Editing a minibinder against a cyanobacterial YlxR domain-containing protein

The target, a YlxR domain-containing protein from Cyanophyceae: MQPNYRRCLSCRKIAPKNSFLRIVRIYPSHQIKLEEGMGRSAYLCPEEDCLLKARHKNRLGRSLRANIPEEIYRSLAQCLKTKCQNK

The starting binder, 88 residues long: QSRRERRERRRRVMREAVDDALRYLEQNPNASAQQRFNLAEQLSQSLAIRLGDEPEERTEPYEEAAEAAIAQGDKARARRILEEYLAQ

Structure prediction before any mutation:
């Protein structure tokens, strides 16, 4: 079985794929989506520091080789609240 | 010269990464679509990490095309794309 590990774009932590938020540039339209689809991808720990680092100097956009709509950053921030809240 | 060395490094990294993905497909001829998509994602992340961002180079179409070919399990196309890239 092939390991499903990925590396966080920001802190470079290696962990199972499902522990990260995934941002994908959809092939071939290059639309940016969260979690779903085939295409060039980036992975982030669900932590504010990692999101801020990915936004800083356009690291997420450079990694995906695409312009990242502001709406994506807002959606990621909302995902942090959901994933970071212990209920 | 620094640019020439950087280009040579990109070519070497591209070859190594695509060859590694092709080896996986050869060893796993019955890989599922999900396994192939996972392989293509790993290739993409490896290239992004090892090559960095080169705004003035036009290697992205070759990288994207190779990643798509790997996701589809199309080994011959992936090899052709690599050869075309390296012929530049």
């Amino acid at each position: 079985m092939q390991p499903n590990y990925r590396r966080c774009l920001s802190c470079r932590k290696i962990a199972p794929k499902n522990s990260f938020l995934r941002i994908v540039r959809i092939y071939p339209s290059h639309q940016i989506k969260l979690e779903e689809g085939m295409g060039r991808s980036a992975y982030l720990c669900p932590e504010e520091d990692c999101l801020l680092k990915a936004r800083h100097k356009n690291r997420l956009g450079r990694s995906l080789r695409a312009n990242i709509p502001e709406e994506i950053y807002r959606s990621l921030a909302q995902c942090l609240k959901t994933k970071c809240q212990n209920k | 010269q620094s640019r020439r060395e950087r280009r040579e490094r990109r070519r070497r990294v591209m070859r190594e990464a695509v060859d590694d993905a092709l080896r996986y497909l050869e060893q796993n001829p019955n890989a599922s679509a999900q396994q192939r998509f996972n392989l293509a994602e790993q290739l993409s992340q490896s290239l992004a990490i090892r090559l960095g961002d080169e705004p003035e180079e036009r290697t992205e179409p070759y990288e994207e095309a190779a990643e798509a070919a790997i996701a589809q399990g199309d080994k011959a196309r992936a090899r052709r794309i690599l050869e075309e890239y390296l012929a530049q």

The site is rich in arginine. Binder helix 2 faces target R6, R7, K17, R22, M38 and Y43, while helix 3 meets target R25, Y27, H30, R40 and R65. A loop joins the two helices.

All structures and outcomes here are computed predictions about the interface, not measurements. Each round edits the template, the best design so far, and edits carry forward only where stated.

1. Problem: What does E41W/A71E do to the starting design? Solution: It is predicted to impair binding. Binder E41 forms salt bridges with target R6, K17 and R22 and a hydrogen bond with target Y43, while binder A71 grazes target M38. Neither new side chain can be placed reliably, so the loss of an acid from this basic cluster is only a plausible cause.

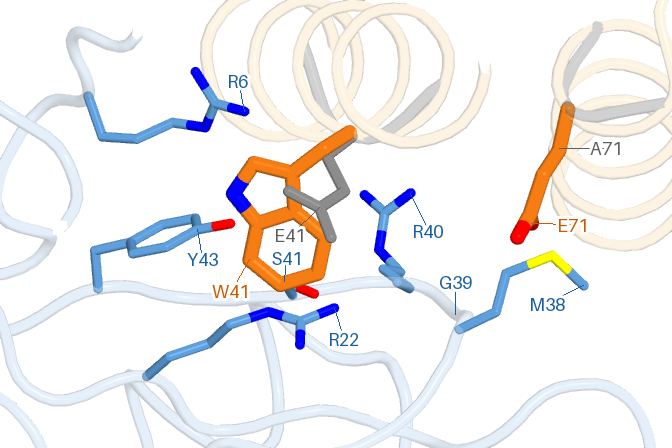
E41W/A71E laid onto the template's pose near target R6, R22, M38 and Y43, with old side chains gray, new ones orange and target residues blue. The close-ups each come from a single predicted structure, whose polar contacts are dashed; the text counts only contacts that most of the models share.

2. Problem: How does N38E/E67W fare? Solution: It comes out ahead in the prediction and becomes the template. Binder position 38 trades hydrogen bonds with target N4 and R6 for salt bridges with target R6 and K17. Position 67 gives up a salt bridge with target R40 to lie against target Y27 and G39. Either edit could supply the gain.

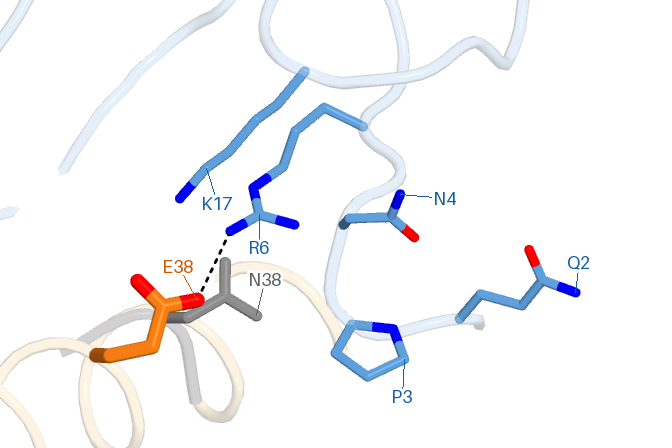
N38E beside target N4, R6 and K17.

3. Problem: What follows from E41D/W67M? Solution: Predicted binding improves greatly, and both edits are kept. The shorter D41 retains the bridges to target R6 and R22 and the hydrogen bond to Y43, adding packing against that ring and a hydrogen bond to target S41. Binder M67 rests on target G39 and R40, and binder A71 now meets target M38. Smaller side chains may let the helices settle closer, though their shares cannot be separated.

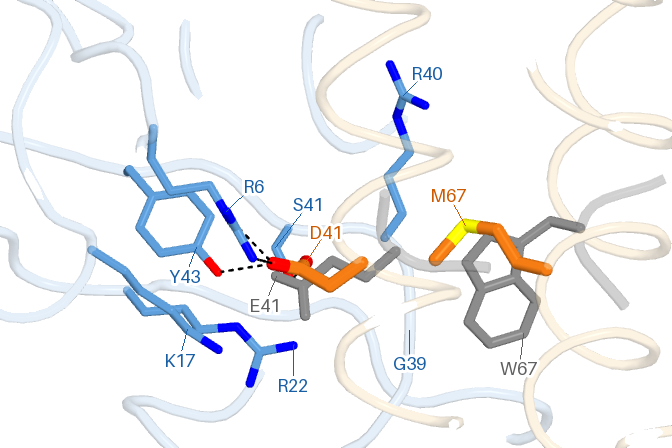
E41D/W67M among target R6, R22, G39, R40, S41 and Y43.

4. Problem: How does D41E/S44P compare with the template? Solution: It falls far behind in the prediction. Glutamate keeps the bridges to target R6 and R22 but loses target S41 and Y43. Binder position 44 only brushes target R40 either way, yet proline may distort helix 2, where F37 and E38 also lose contacts.

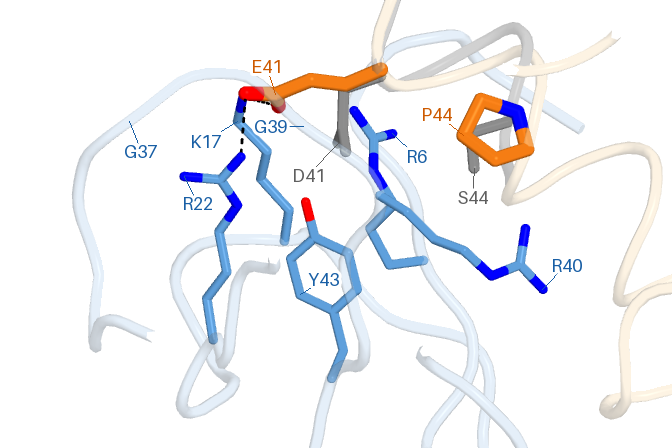
D41E/S44P with target R6, R22, R40 and Y43.

5. Problem: What is the effect of E57D, in the loop? Solution: The edit is predicted to improve binding and joins the template. Glutamate merely leans on target R65, whereas aspartate forms a salt bridge with it. Binder D53 also gains a bridge to target R7. Since the charge is unchanged, the benefit probably comes from better placement of the acid.

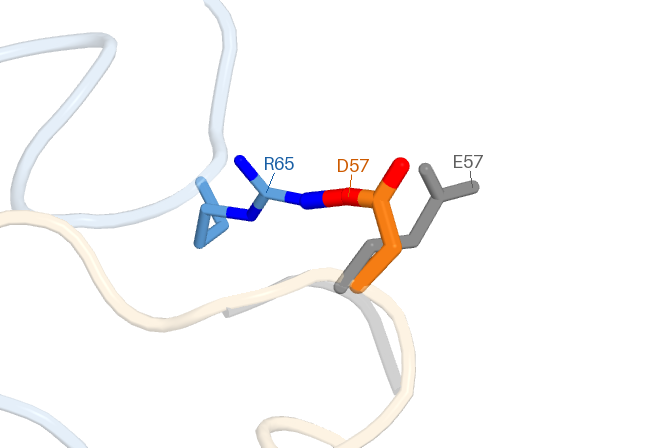
E57D next to target R65.

6. Problem: What happens with E64V, in helix 3? Solution: Predicted binding is greatly impaired. Binder E64 pairs with target R25, hydrogen-bonds to target H30 and lies against both that ring and Y27. Valine keeps only the Y27 contact, and binder D53 loses its hold on target R7, L9 and R12. Hydrophobic contact alone seems insufficient here.

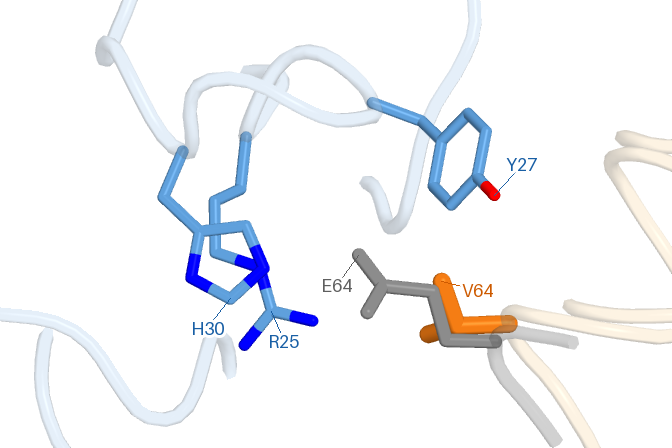
E64V facing target R25, Y27 and H30.

7. Problem: Where does F37A, in helix 2, leave the design? Solution: It comes out behind in the prediction. The phenylalanine ring rests against target M38, while alanine makes no lasting contact. Binder M67 picks up target M38, apparently without making up the difference, and binder D41 and D53 both lose contacts.

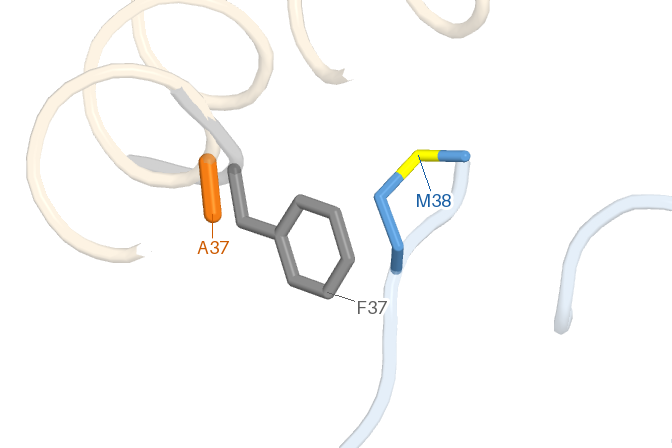
F37A beside target M38.

8. Problem: How does E64D/A68S fare? Solution: The pair is predicted to impair binding severely. Binder D64 still reaches target R25, Y27 and H30, losing only its packing against the histidine, and S68 touches target Y27 as alanine does. Binder F37, D41 and Q45 lose contacts on helix 2. The modest local changes do not explain so large an effect.

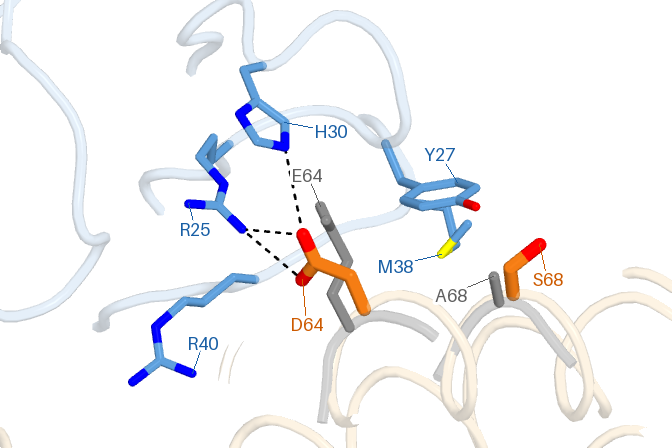
E64D/A68S near target R25, Y27 and H30.

9. Problem: What does F37Y/Q42F do? Solution: Predicted binding is about the same, and the template stands. Tyrosine preserves the contact with target M38. Binder position 42 exchanges a hydrogen bond to the backbone of target P3 for wider packing across target M1, Q2, P3 and R6, perhaps an even trade.

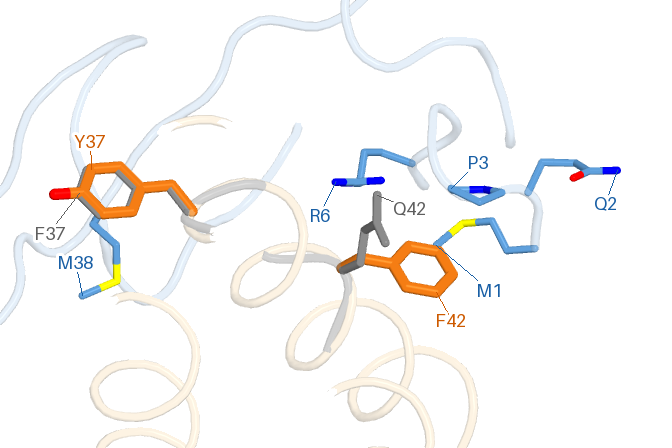
F37Y/Q42F with target M1, Q2, P3, R6 and M38.

10. Problem: What follows from Q42G/I49E? Solution: The variant lands far behind in the prediction. Glycine gives up target P3 and may loosen helix 2. Binder E49 bridges to target R7 and R12 but lacks isoleucine's contact with target M1, while binder D53 loses target R7 and L9. The new acid may be competing with D53 for an arginine.

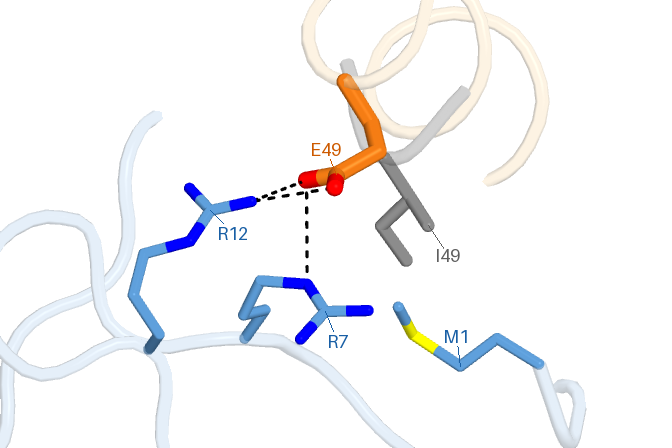
I49E among target M1, R7 and R12.

11. Problem: How does Q45W/D53R compare? Solution: Binding is predicted to be much impaired. Tryptophan loses glutamine's hydrogen bond to the backbone of target S41. Binder D53 bridges to target R7 and R12, but arginine manages only a backbone hydrogen bond to R7. The binder shifts, and its D41 loses target K17 and R22. Both added bulk and charge repulsion could contribute.

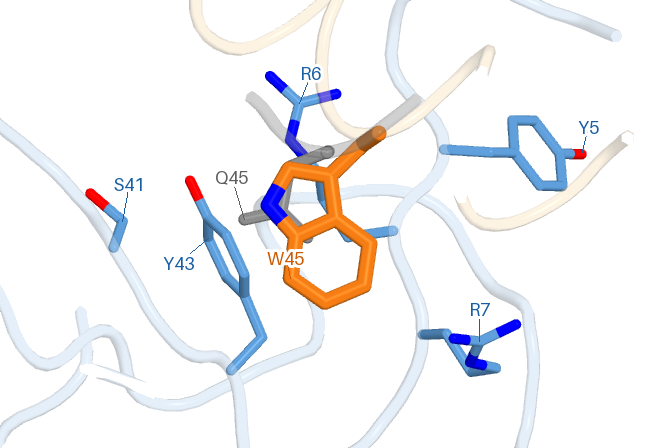
Q45W beside target R6, R7, S41 and Y43.

12. Problem: What is the effect of E38N? Solution: It comes out about level in the prediction, so the template keeps E38. Hydrogen bonds replace the salt bridges to target R6 and K17, and binder D41 loses its bridges to target K17 and R22. Charge at position 38 therefore seems optional in this template.

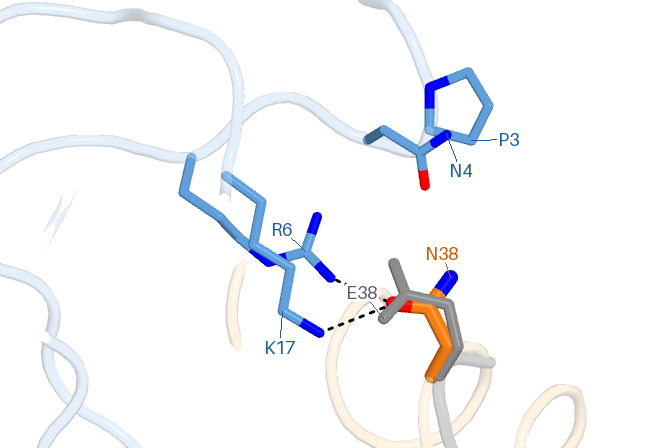
E38N near target R6 and K17.

13. Problem: What happens with E56V, in the loop? Solution: The prediction puts it far behind. Binder E56 only skims target R65, and valine has no stable partner. Nearby, however, binder D53 loses target R7, L9 and R12. The effect may be indirect, with the branched, nonpolar side chain altering the loop's shape.

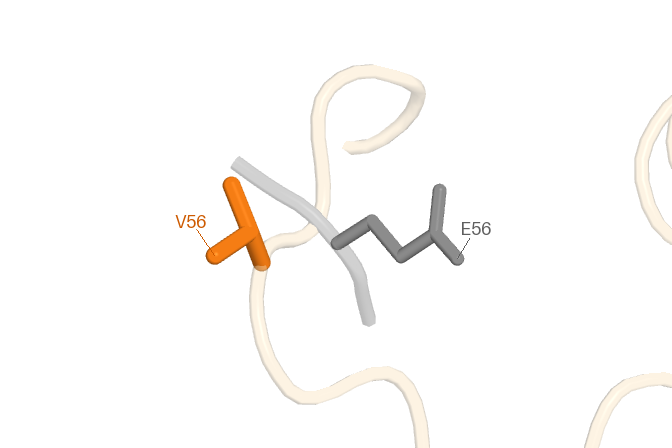
E56V, with no target residue close enough to draw.

14. Problem: How does E56L fare at the same position? Solution: It is predicted to impair binding, though less than valine. Leucine also finds no steady partner, and binder D53 loses target R7, L9 and S63. Together the two variants suggest that E56 helps through its charge or its influence on the loop.

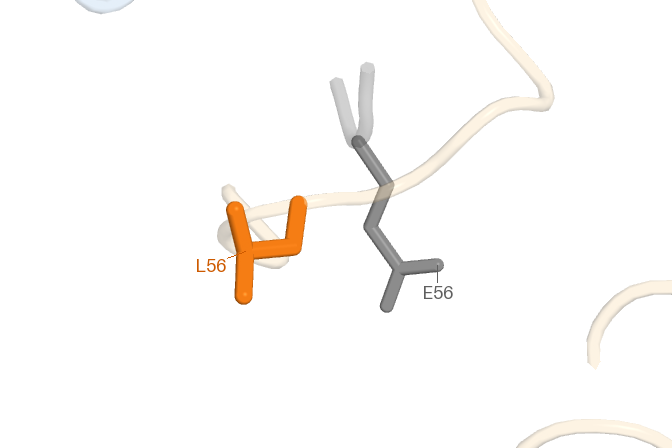
E56L, with the template laid onto the new pose and no target residue close enough to draw.

15. Problem: What does F37Y/D57G do? Solution: Predicted binding is sharply impaired. Tyrosine still meets target M38, but glycine removes the bridge to target R65, and binder D53 loses target R7, R12 and S63. Because F37Y appears tolerated in round 9, D57G is the likelier cause, although it is not tested alone.

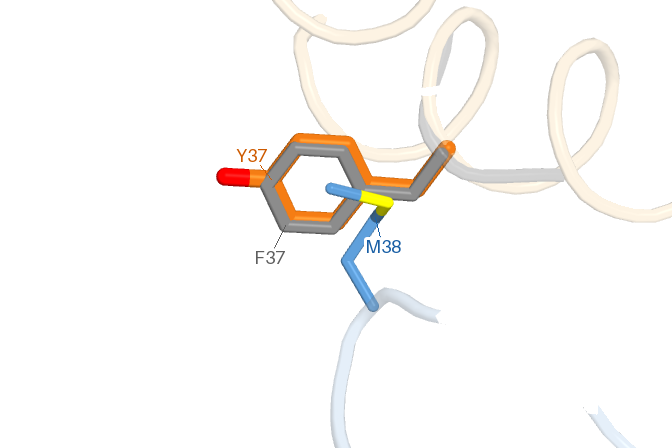
F37Y next to target M38.

16. Problem: Where does E54Y/A68L leave the design? Solution: It trails far behind in the prediction. Binder E54 forms a salt bridge with target R62, which tyrosine abandons for a glancing contact with target R65. Leucine stays on target Y27, while binder D41, Q45 and I49 lose contacts. Lost charge, extra bulk or both may be responsible.

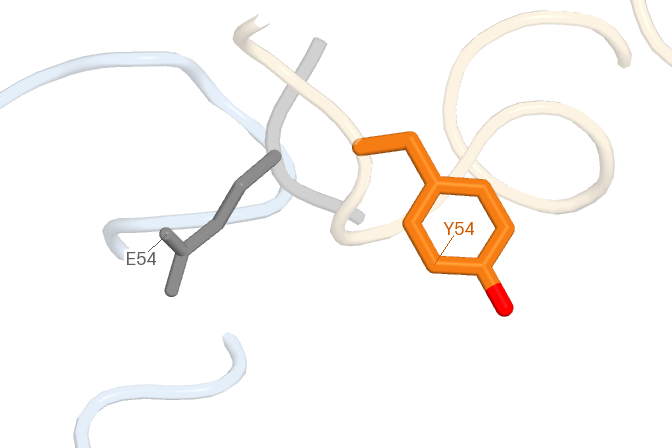
E54Y, with the template overlaid on the new pose and no target residue within drawing range.

17. Problem: What follows from F37R/D41E? Solution: The pair is predicted to impair binding greatly. Arginine loses target M38 and brings positive charge toward a basic surface. Binder E41 keeps the salt bridges and the hydrogen bond to target Y43, but no longer packs against that ring. As in round 4, this fits a preference for aspartate without isolating it.

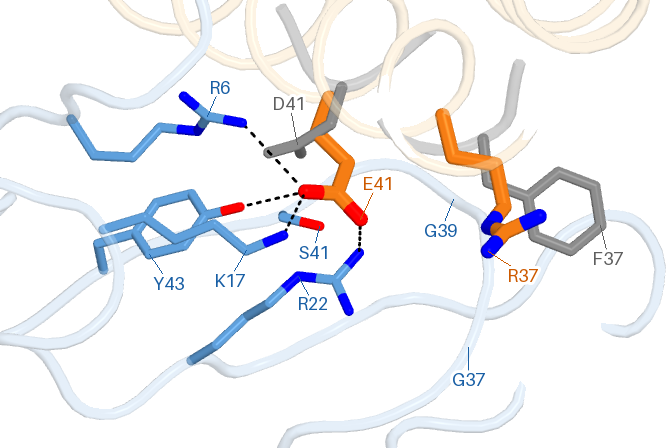
F37R/D41E with target R6, K17, R22 and Y43.

18. Problem: How does P55E/E63D compare? Solution: It comes out behind in the prediction. Binder P55 nestles against target R40 and R65, with a backbone hydrogen bond to the latter, and glutamate keeps none of this. Binder D63 preserves the bridge to target R40. New bridges from binder E56 and E60 apparently fail to offset the contacts lost at P55 and D53.

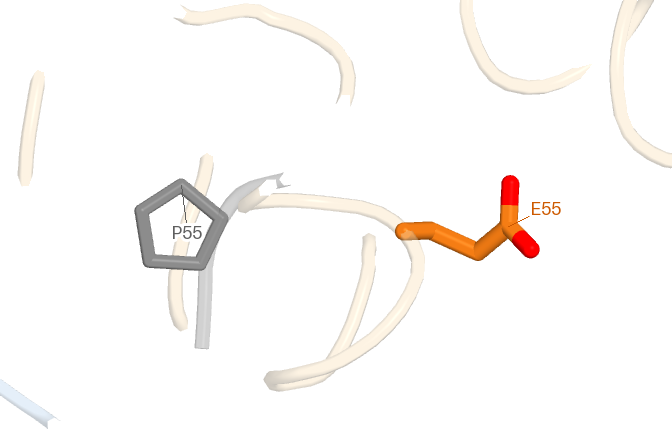
P55E, with the template laid onto the new pose and no target residue near enough to show.

The best design overall is the template from round 5, which carries N38E/E41D/E57D/E67M and comes out far ahead of the start in the prediction. Its sequence: QSRRERRERRRRVMREAVDDALRYLEQNPNASAQQRFELADQLSQSLAIRLGDEPEDRTEPYEEAAMAAIAQGDKARARRILEEYLAQ

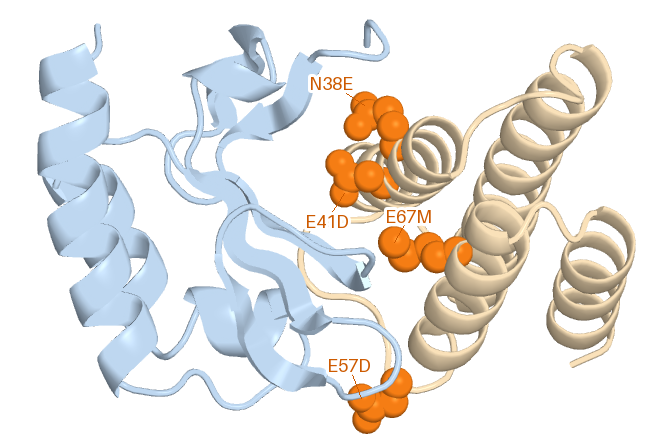
The final complex, with the target pale blue, the binder pale orange and side chains that differ from the start as orange spheres.

The predictions favor an acidic binder whose charges are precisely placed. On helix 2 they favor aspartate at 41, facing target R6, K17, R22 and Y43, and an aromatic ring at 37 against target M38. Position 38 accepts glutamate or asparagine. On helix 3 they favor glutamate at 64 for target R25 and H30. The best design also has acids at 60 and 63, methionine at 67 over target G39 and R40, and alanine at 68 against target Y27, though none of these is tested alone.

In the binder's loop, the predictions favor D53 for target R7 and R12, E54 for target R62, and P55 and D57 for target R65. They also favor keeping binder E56, despite its scant direct contact. Many of the variants that fall behind lose contacts at D53, even when the edit lies elsewhere.

The clearest things to avoid are alanine at 37, valine at 64 and hydrophobic side chains at 56. Paired edits also argue against arginine facing this basic site, proline or glycine within helix 2, and tryptophan at 41 or 45. Extra acids are no guarantee of better predicted binding, particularly where they replace a packing side chain such as binder I49 or P55.